Minibinder Design Against the Circadian Clock Protein KaiB

The target is the circadian clock protein KaiB from bacteria.

Target sequence: MASDFSKDPSPRLDPSPPIHHKQNEFYVLYLYVAGSNSHSRWAINELESICSEYLPGRHEIRIIDIYEHPDLAESERIVATPTLIKKLPPPLRKFIGDLSDRESILIGLDIW

Starting binder, an 84-residue minibinder: MKYKFKAKEINKKGIPEEEIKKLSDEEKKILLKKIAKALQKIYPDEEYFANYKGKDSDLFFKLKMDEKTRKKFIKYLEEELKKQ

Folding the sequences together gives this model.
């Protein structure tokens, strides 16, 4: 006479799949800046920090100074700096501003 | 009226630095959103986002567009600015 309630067919709580499905993709990110100054360095450091924390080993960053590469800035239609462009993975997205809203950047990069 | 920037302050080379310096952080955020919307209308197949929370005062705006595109941009930005 044994009381047995150990038979529980419920599986363990399933982890929800990632909402965005982008966790293993490789990222190519271009950051357009205007000159070598503290504001450019801040934006560069922020992007590098985001990539190091959330995209370790699966990102490529290219920093483009619009004064050194004006033809690239024109071809990408850069109207303000800083401007971050996610070239890969699709879709292409452009973020205009100082990148100081990290949570919004993470959402726009599909890291959440 | 809280928003002070007007599209007439835009010249062929962009937004003058002295006009940007007059804007508060909230006004810069709004302006960047309106710039993104104007670009989205010119290039409907691209995705533009504004990202600004007021980390510093030295945003740099430079227009490097052919004249035809620049006129469209100014027109659409003027339309966005009137929505305040």
């Amino acid at each position: 006479m044994a009381s047995d309630f150990s038979k529980d067919p419920s599986p363990r709580l399933d982890p929800s799949p990632p909402i965005h499905h982008k966790q293993n993709e490789f990222y190519v990110l271009y950051l357009y800046v205007a000159g070598s100054n503290s504001h450019s360095r801040w934006a560069i450091n922020e992007l590098e920090s985001i990539c190091s924390e959330y995209l370790p080993g699966r990102h490529e960053i290219r920093i483009i100074d619009i004064y050194e590469h004006p033809d690239l800035a024109e071809s990408e239609r850069i109207v303000a700096t800083p401007t971050l462009i996610k070239k890969l993975p699709p879709p292409l997205r452009k973020f205009i501003g100082d990148l100081s809203d990290r949570e919004s950047i993470l959402i726009g990069l599909d890291i959440w | 009226m809280k928003y002070k920037f007007k599209a007439k302050e835009i010249n062929k080379k962009g937004i003058p630095e002295e006009e940007i310096k007059k804007l508060s952080d909230e006004e810069k955020k709004i302006l960047l959103k309106k710039i993104a919307k104007a670009l989205q209308k010119i290039y409907p197949d691209e995705e533009y986002f504004a990202n600004y929370k007021g980390k510093d005062s030295d945003l740099f705006f430079k227009l490097k567009m052919d004249e035809k595109t620049r006129k469209k941009f100014i027109k659409y930005l003027e339309e966005e600015l009137k929505k305040q």

Every structure and every verdict below is computed, not measured in the laboratory, so whether any of these designs really binds is unknown.

Q: The starting design is the first template, the design that each new candidate is compared with. Two substitutions are made in it, E27D and F60P. Glu27, in the binder's second helix, has no steady contact with the target. Phe60, in a loop, packs against target Ala34 and pairs backbone to backbone with target Thr81. Would the E27D, F60P variant be a stronger or a weaker candidate for binding the target?

A: Stronger, according to the prediction, so both substitutions carry forward into the template. Asp27 still has no steady contact. Pro60 makes only weak contacts with target Thr81, Pro82 and Asp98, while the binder's Ala36 now packs on target Ile96. Position 60 loses contacts, so the contacts alone don't explain the gain. One possible reason is that proline stiffens the loop.

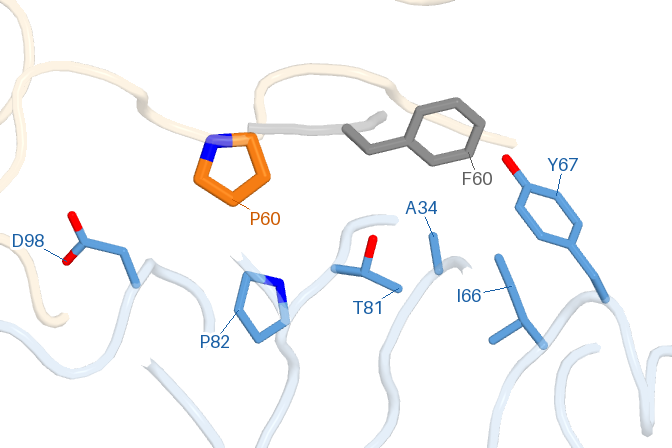
Close-up of F60P, with the old side chain in gray, the new one in orange and target residues including Ala34, Thr81, Pro82 and Asp98 in blue. Dashes in these pictures mark polar contacts in a single prediction; only those that persist from model to model count as bonds in the text.

Q: The next candidate carries N51D and K64V. Asn51, in the binder's first strand, pairs through its backbone with target Ile96 and Asp98. Its side chain hydrogen-bonds to the backbone of Leu99 and Ser100, and it packs on Leu99, Asp101 and Ile105. Lys64, in a loop, pairs backbone to backbone with target Val79. Would this variant bind the target better or worse than the template?

A: Worse than the template, by prediction, and the template stays as it was. Asp51 keeps several hydrogen bonds, but its negative charge now lies close to target Asp98. Val64 keeps the pairing with Val79 and adds packing on Ile66, Ile78, Val79 and Ala80. Repulsion between the two acids is a likely reason, though the pair of substitutions does not isolate it.

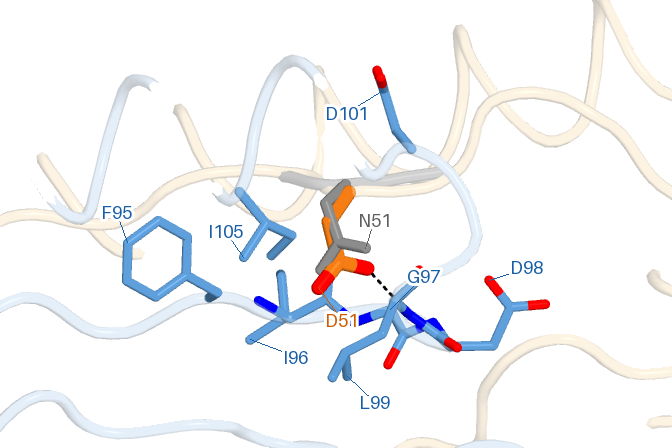
Close-up of N51D with target residues including Ile96, Asp98, Leu99 and Asp101.

Q: Now E47Y and A50Q, both in the first strand. Glu47 packs on target Arg93, forms a salt bridge with it, and pairs through its backbone with target Lys94. Ala50 has only slight contact with target Ile96 and Ser104. Do E47Y and A50Q disrupt the binder's association with the target?

A: Yes, association is predicted to be strongly disrupted, and the template is unchanged. The binder shifts on the target. Tyr47 leaves Arg93 for Lys94 and Ile96, and its side chain bonds to the backbone of Arg77. The backbone pairing with Lys94 passes to the neighboring Glu46 and Tyr48. Gln50 pairs with Ile96 and packs on Gly97 and Ile105. Perhaps the larger side chains push the strand out of place, but which one matters more is unclear.

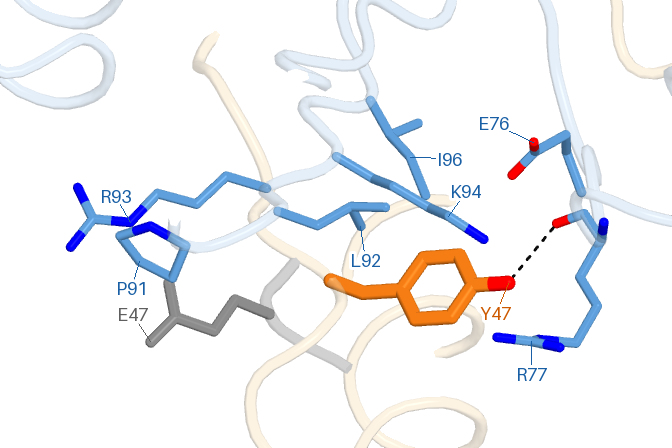
Close-up of E47Y with target residues including Arg77, Arg93, Lys94 and Ile96.

Q: Evaluate K53Y with P60Q: better binder, worse binder, or equivalent? Lys53, in a loop, hydrogen-bonds through its backbone to target Ser100 and packs on Ser100 and Asp101. Pro60 makes weak contacts with target Thr81, Pro82 and Asp98.

A: Worse binder, by prediction, so neither substitution is kept. Tyr53 keeps its backbone bond and packing at Ser100 but no longer packs on Asp101. Gln60 pairs with the backbone of Thr81, and the binder's Ser57 gains a hydrogen bond to Asp98. Against that, Ala36 loses Ile96 and Asn51 loses Leu99. Giving up lysine's positive charge near the acidic Asp101 may contribute.

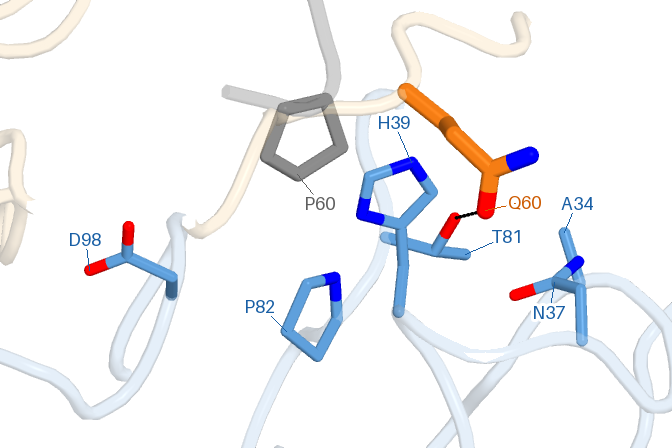
Close-up of P60Q with target residues including Ala34, His39, Thr81 and Asp98.

Q: Y52A and P60T come next. Tyr52, in the loop after the first strand, packs on target Asp98, and Pro60 has the same weak contacts as before. Would the Y52A, P60T variant be a stronger or a weaker candidate for binding the target?

A: Weaker, it seems from the prediction, and the template stands. Ala52 keeps only slight contact with Asp98 and Ser100. Thr60 pairs with the backbone of Thr81, and Leu63 gains packing on Val79, but Ala36 loses Ile96 and Lys64 loses its pairing with Val79. Alanine is probably too small to replace the broad contact of tyrosine, though the change at position 60 may share the blame.

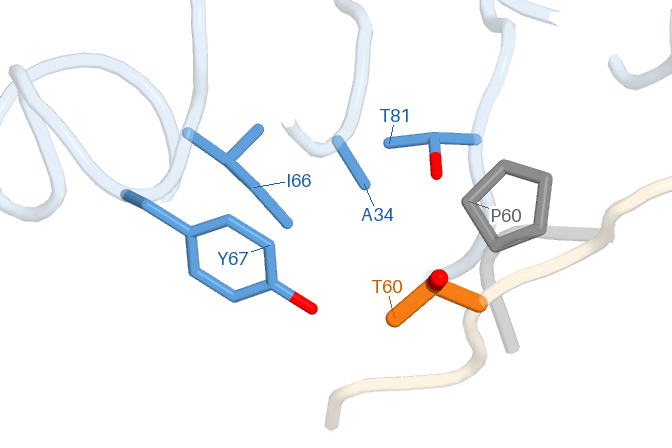
Close-up of P60T, with the old binder laid onto the new pose and target residues Ala34, Ile66, Tyr67 and Thr81.

Q: The next candidate combines L39D and E46L. Leu39, in the second helix, packs on target Val79. Glu46, in the loop before the first strand, packs on target Lys94 and forms salt bridges with Arg77 and Lys94. Would this variant bind the target better or worse than the template?

A: Far worse than the template, by prediction, and neither substitution is kept. The model cannot place this candidate reliably on the target, so no new contacts can be described for Asp39 or Leu46. A likely reason is that a charged aspartate suits the greasy surface of Val79 poorly, but the loss of Glu46 cannot be separated from it.

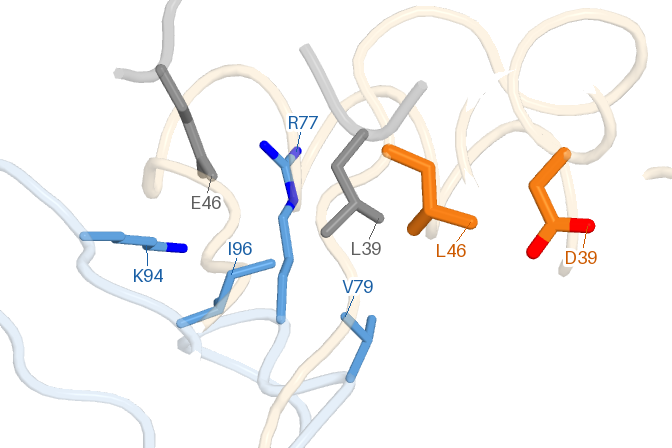
Close-up of L39D and E46L, with the variant laid onto the earlier design's pose and target residues Arg77, Val79, Lys94 and Ile96.

Q: Do Y43R and E47R disrupt the binder's association with the target? Tyr43, in a loop, packs on target Arg77. Glu47 packs on and forms a salt bridge with target Arg93, and pairs through its backbone with Lys94.

A: Yes, association is predicted to be strongly disrupted, and the template remains. Arg43 now sits near Arg77 with the same charge. Arg47 keeps only its backbone pairing with Lys94. The binder shifts, and Asn51 loses its side-chain bonds to the backbone of Leu99 and Ser100. The likely reason is that new positive charges meet a patch of the target that is already positive.

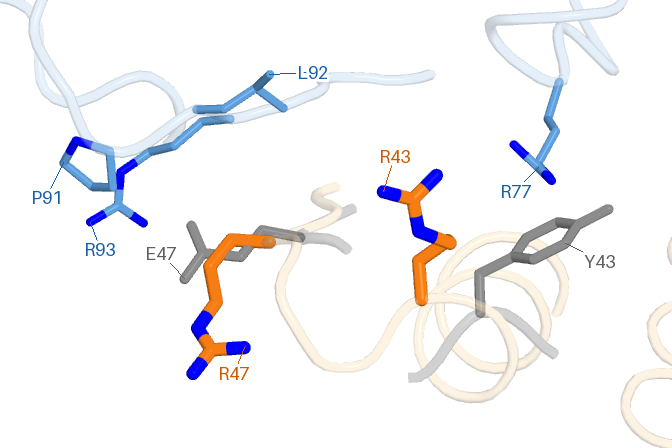
Close-up of E47R and Y43R with target residues Arg77, Pro91, Leu92 and Arg93.

Q: Evaluate L32F with N51A: better binder, worse binder, or equivalent? Leu32, in the second helix, packs on target Ile96. Asn51 pairs through its backbone with Ile96 and Asp98, bonds through its side chain to the backbone of Leu99 and Ser100, and packs on Leu99, Asp101 and Ile105.

A: Worse binder, the prediction says, and the template does not change. Phe32 packs on Ile96 and Gly97, and the nearby Ile35 also gains contact with Ile96. Ala51 still pairs through its backbone, now with Ile96, Leu99 and Ser100, and packs on Leu99 and Ile105. What it lacks is a polar side chain to bond the target's backbone, which may be the cost.

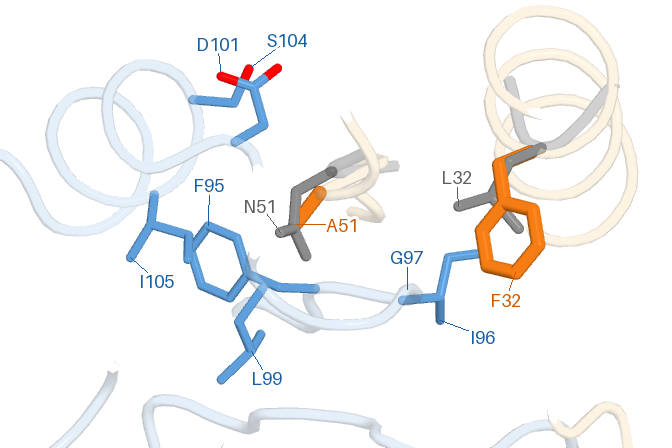
Close-up of N51A and L32F with target residues including Ile96, Gly97, Leu99 and Ile105.

Q: This candidate carries L32F and K55Y. Leu32 packs on target Ile96, and Lys55, in a loop, has slight contact with target Ser100. Would the L32F, K55Y variant be a stronger or a weaker candidate for binding the target?

A: Much weaker, it seems from the prediction, so the template is kept. Phe32 has only slight contact with Ile96 here, while Tyr55 packs on target His39. The weaker hold on Ile96 may matter, perhaps because phenylalanine is bulkier than leucine, but the contacts do not explain so large a drop.

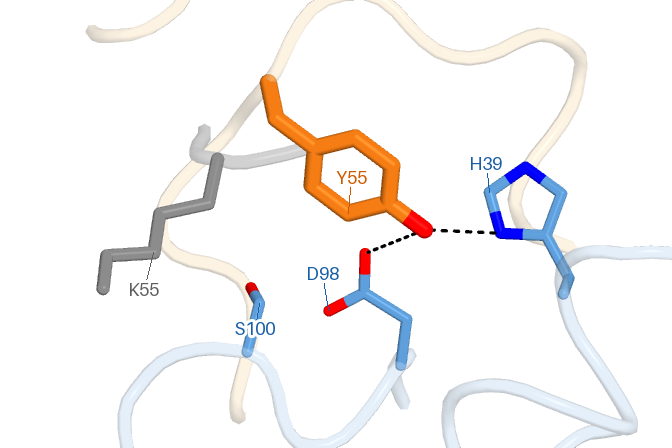
Close-up of K55Y with target residues His39, Asp98 and Ser100.

Q: Now L32I and E47Q. Leu32 packs on target Ile96. Glu47 packs on and forms a salt bridge with target Arg93, and its backbone pairs with Lys94. Would this variant bind the target better or worse than the template?

A: Neither; the two are predicted to be about the same, and the template stays as it was. Ile32 still packs on Ile96. Gln47 trades the salt bridge for a hydrogen bond to Arg93 and keeps both the packing and the backbone pairing. Both replacements are close in size to the originals, which probably explains why so little changes.

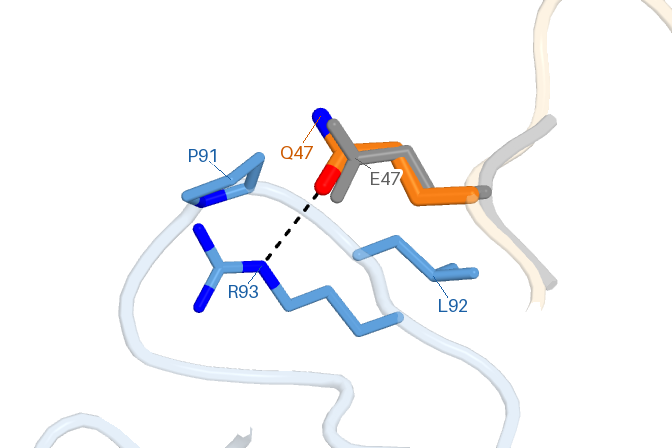
Close-up of E47Q with target residues Pro91, Leu92 and Arg93.

Q: Do E46M and K62Y disrupt the binder's association with the target? Glu46 forms salt bridges with target Arg77 and Lys94 and packs on Lys94. Lys62, in a loop, has slight contact with target Val79, Ala80 and Thr81.

A: Yes, association is predicted to be disrupted, and neither substitution is carried forward. Met46 packs on Leu92 and Lys94 but carries no charge to answer Arg77 and Lys94, a likely part of the loss. Tyr62 packs on Ile66 and pairs with the backbone of Ala80, while Ala36 loses Ile96. The share of each substitution is unknown.

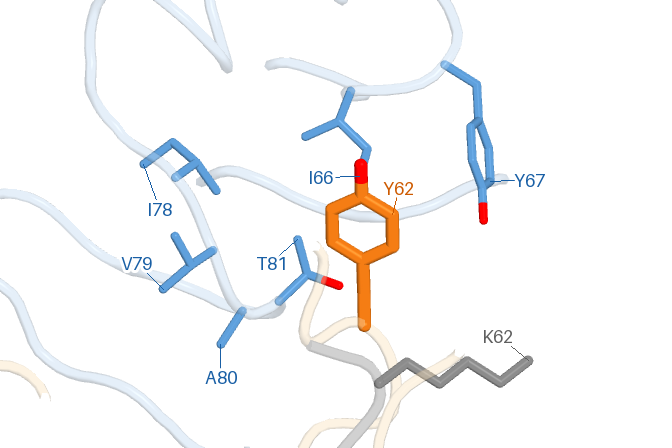
Close-up of K62Y with target residues including Ile66, Val79, Ala80 and Thr81.

Q: Evaluate L59F with K64N: better binder, worse binder, or equivalent? Leu59, in a loop, has no steady contact with the target. Lys64 pairs backbone to backbone with target Val79.

A: Better binder, by prediction, and both substitutions join the template. Asn64 keeps the pairing with Val79, packs on Ile66 and Val79, and bonds through its side chain to the backbone of Ile78. Phe59 has only slight contact with His39, on which Pro60 now packs. Asparagine's polar side chain, able to bond the target's backbone, is a plausible reason, though Phe59 may help too.

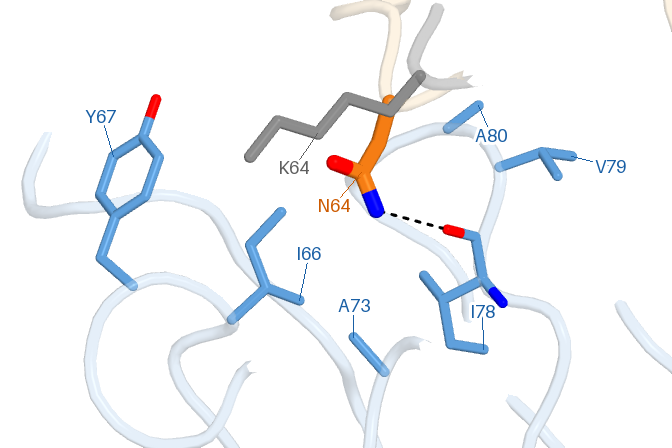
Close-up of K64N with target residues including Ile66, Ile78, Val79 and Ala80.

Q: Next come E47H and D56E. Glu47 packs on and forms a salt bridge with target Arg93, and pairs through its backbone with Lys94. Asp56, in a loop, has no steady contact with the target. Would the E47H, D56E variant be a stronger or a weaker candidate for binding the target?

A: Neither; it is predicted to be equivalent, and the template is kept. His47 loses the salt bridge but still packs on Arg93 and pairs with Lys94. Glu56 has only slight contact with target Trp42. The surviving packing and pairing may be enough to make up for the lost charge.

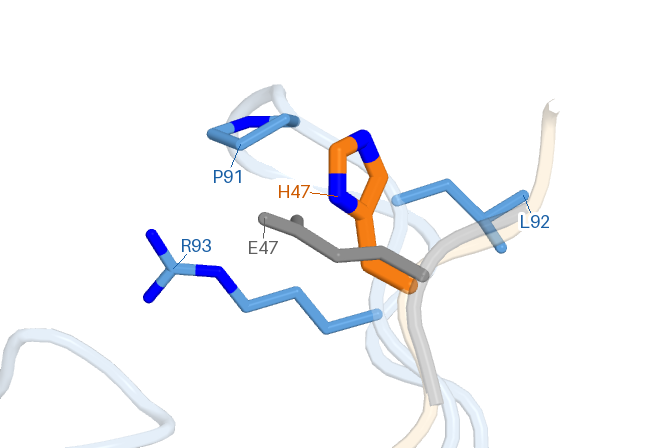
Close-up of E47H with target residues Pro91, Leu92 and Arg93.

Q: The next candidate carries L39Y and Y48D. Leu39 packs on target Val79 and Ile96, and Tyr48, in the first strand, packs on target Lys94. Would this variant bind the target better or worse than the template?

A: Far worse than the template, by prediction, and the template stands. The modelled complex is too uncertain to say what Tyr39 or Asp48 touches. Tyrosine may be too large and too polar for leucine's place between Val79 and Ile96, but the loss of Tyr48 could matter as much.

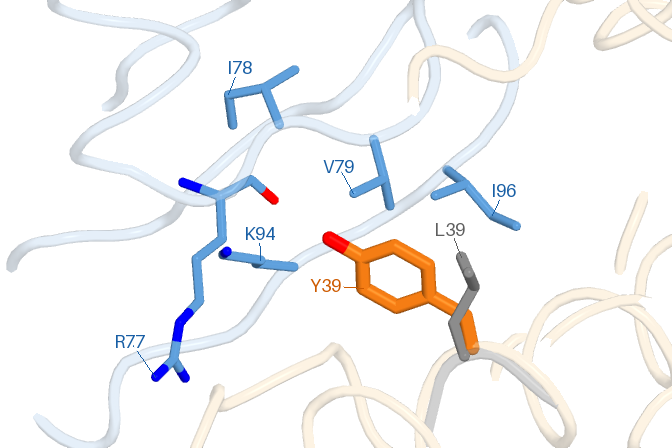
Close-up of L39Y, with the variant laid onto the earlier design's pose and target residues including Arg77, Val79, Lys94 and Ile96.

Q: Do N51D and N64P disrupt the binder's association with the target? Asn51 pairs through its backbone with target Ile96 and Asp98, bonds through its side chain to the backbone of Ser100 and Asp101, and packs on Leu99, Asp101 and Ile105. Asn64 packs on Ile66 and Val79, pairs with the backbone of Val79, and bonds through its side chain to that of Ile78.

A: Yes, association is predicted to be strongly disrupted, and the template is unchanged. Asp51 keeps only the pairing with Ile96 and lies near Asp101, which has the same charge. Pro64 packs on Glu74 and Ile78 but loses its hydrogen bonds. Elsewhere, Asp45 loses a salt bridge with Arg77. Repulsion between acids is again a likely contributor, but Pro64 may cost as much.

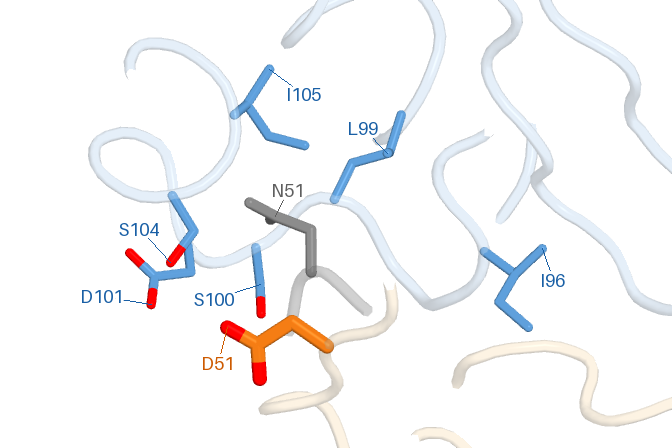
Close-up of N51D with target residues including Ile96, Leu99, Ser100 and Asp101.

Q: Evaluate F59T with K62V: better binder, worse binder, or equivalent? Phe59 has slight contact with target His39. Lys62 packs on target Ala34 and pairs through its backbone with Thr81.

A: Worse binder, by prediction, so neither substitution is kept. Val62 keeps both of the contacts that Lys62 made. Thr59 packs on Asp98, but nearby Asp58 loses His39, Pro60 loses Asp98, and Phe61 exchanges places with Leu63 at Ala80. Threonine is smaller than phenylalanine and may support the loop less well, though the pair does not prove it.

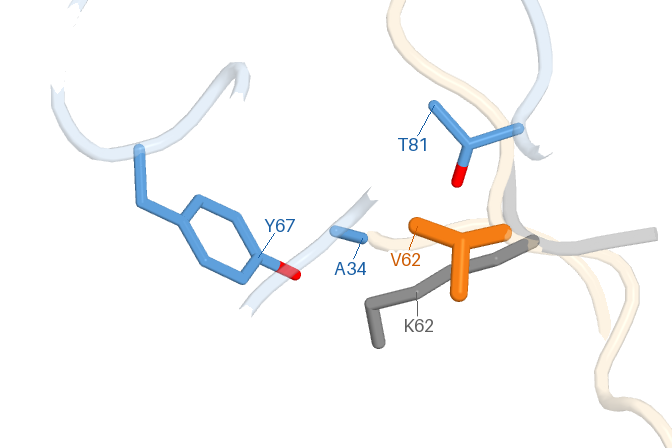
Close-up of K62V with target residues Ala34, Tyr67 and Thr81.

Q: Consider Y48F and A50L, both in the first strand. Tyr48 packs on target Lys94, and Ala50 has slight contact with target Ile96. Would the Y48F, A50L variant be a stronger or a weaker candidate for binding the target?

A: Much weaker, it seems from the prediction, and the template stays. Phe48 packs on Lys94 and Ile96, and Leu50 still has only slight contact with Ile96. Leu32 and Ala36, in the helix, both lose Ile96. Leucine is bulkier than alanine and may crowd the helix away from the target, but the effect of Phe48 cannot be ruled out.

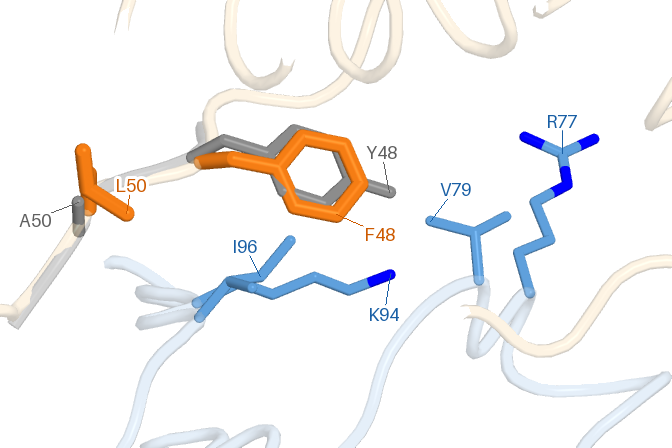
Close-up of Y48F and A50L with target residues Arg77, Val79, Lys94 and Ile96.

The best design overall is therefore the template that carries E27D, F60P, L59F and K64N, predicted to be a far stronger binder than the starting design.

Final binder: MKYKFKAKEINKKGIPEEEIKKLSDEDKKILLKKIAKALQKIYPDEEYFANYKGKDSDFPFKLNMDEKTRKKFIKYLEEELKKQ

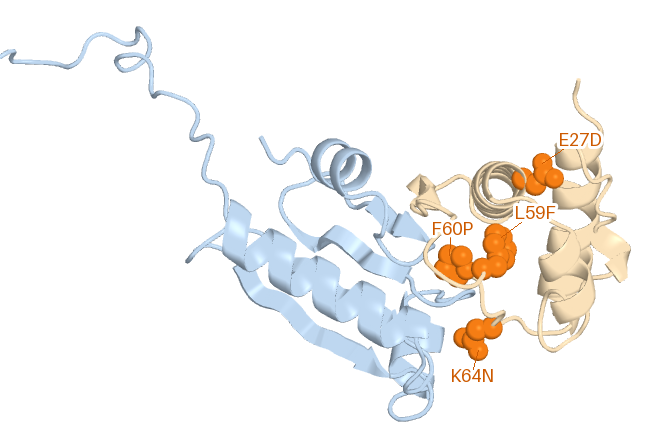
The whole final complex, with the target in pale blue, the binder in pale orange and the side chains that differ from the start as orange spheres.

What does this target want from a binder? The predictions favor a first strand that pairs with target residues 94 to 98. Within it, Asn51 looks best left alone, since both aspartate and alanine appear only in weaker candidates, and an acid there meets Asp98 or Asp101. Position 47 accepts glutamate, glutamine or histidine beside Arg93, but arginine and tyrosine come with large losses. Position 50 seems to want a small residue, and Tyr48 is best kept, though neither was tested alone.

The second helix needs greasy side chains against Val79 and Ile96. Leu39 looks sensitive, while position 32 tolerates isoleucine and does less well in the candidates with phenylalanine. Near Arg77 and Lys94, the predictions favor keeping the acid at 46 and avoiding added positive charge at 43.

In the loops, proline at 60 outlasts phenylalanine, glutamine and threonine, and asparagine at 64 appears in a stronger candidate while valine and proline there do not. Tyr52 beside Asp98 and Lys53 beside Asp101 also seem worth keeping. Because substitutions were tested in pairs, most of these lessons are leads to test one at a time, not settled rules.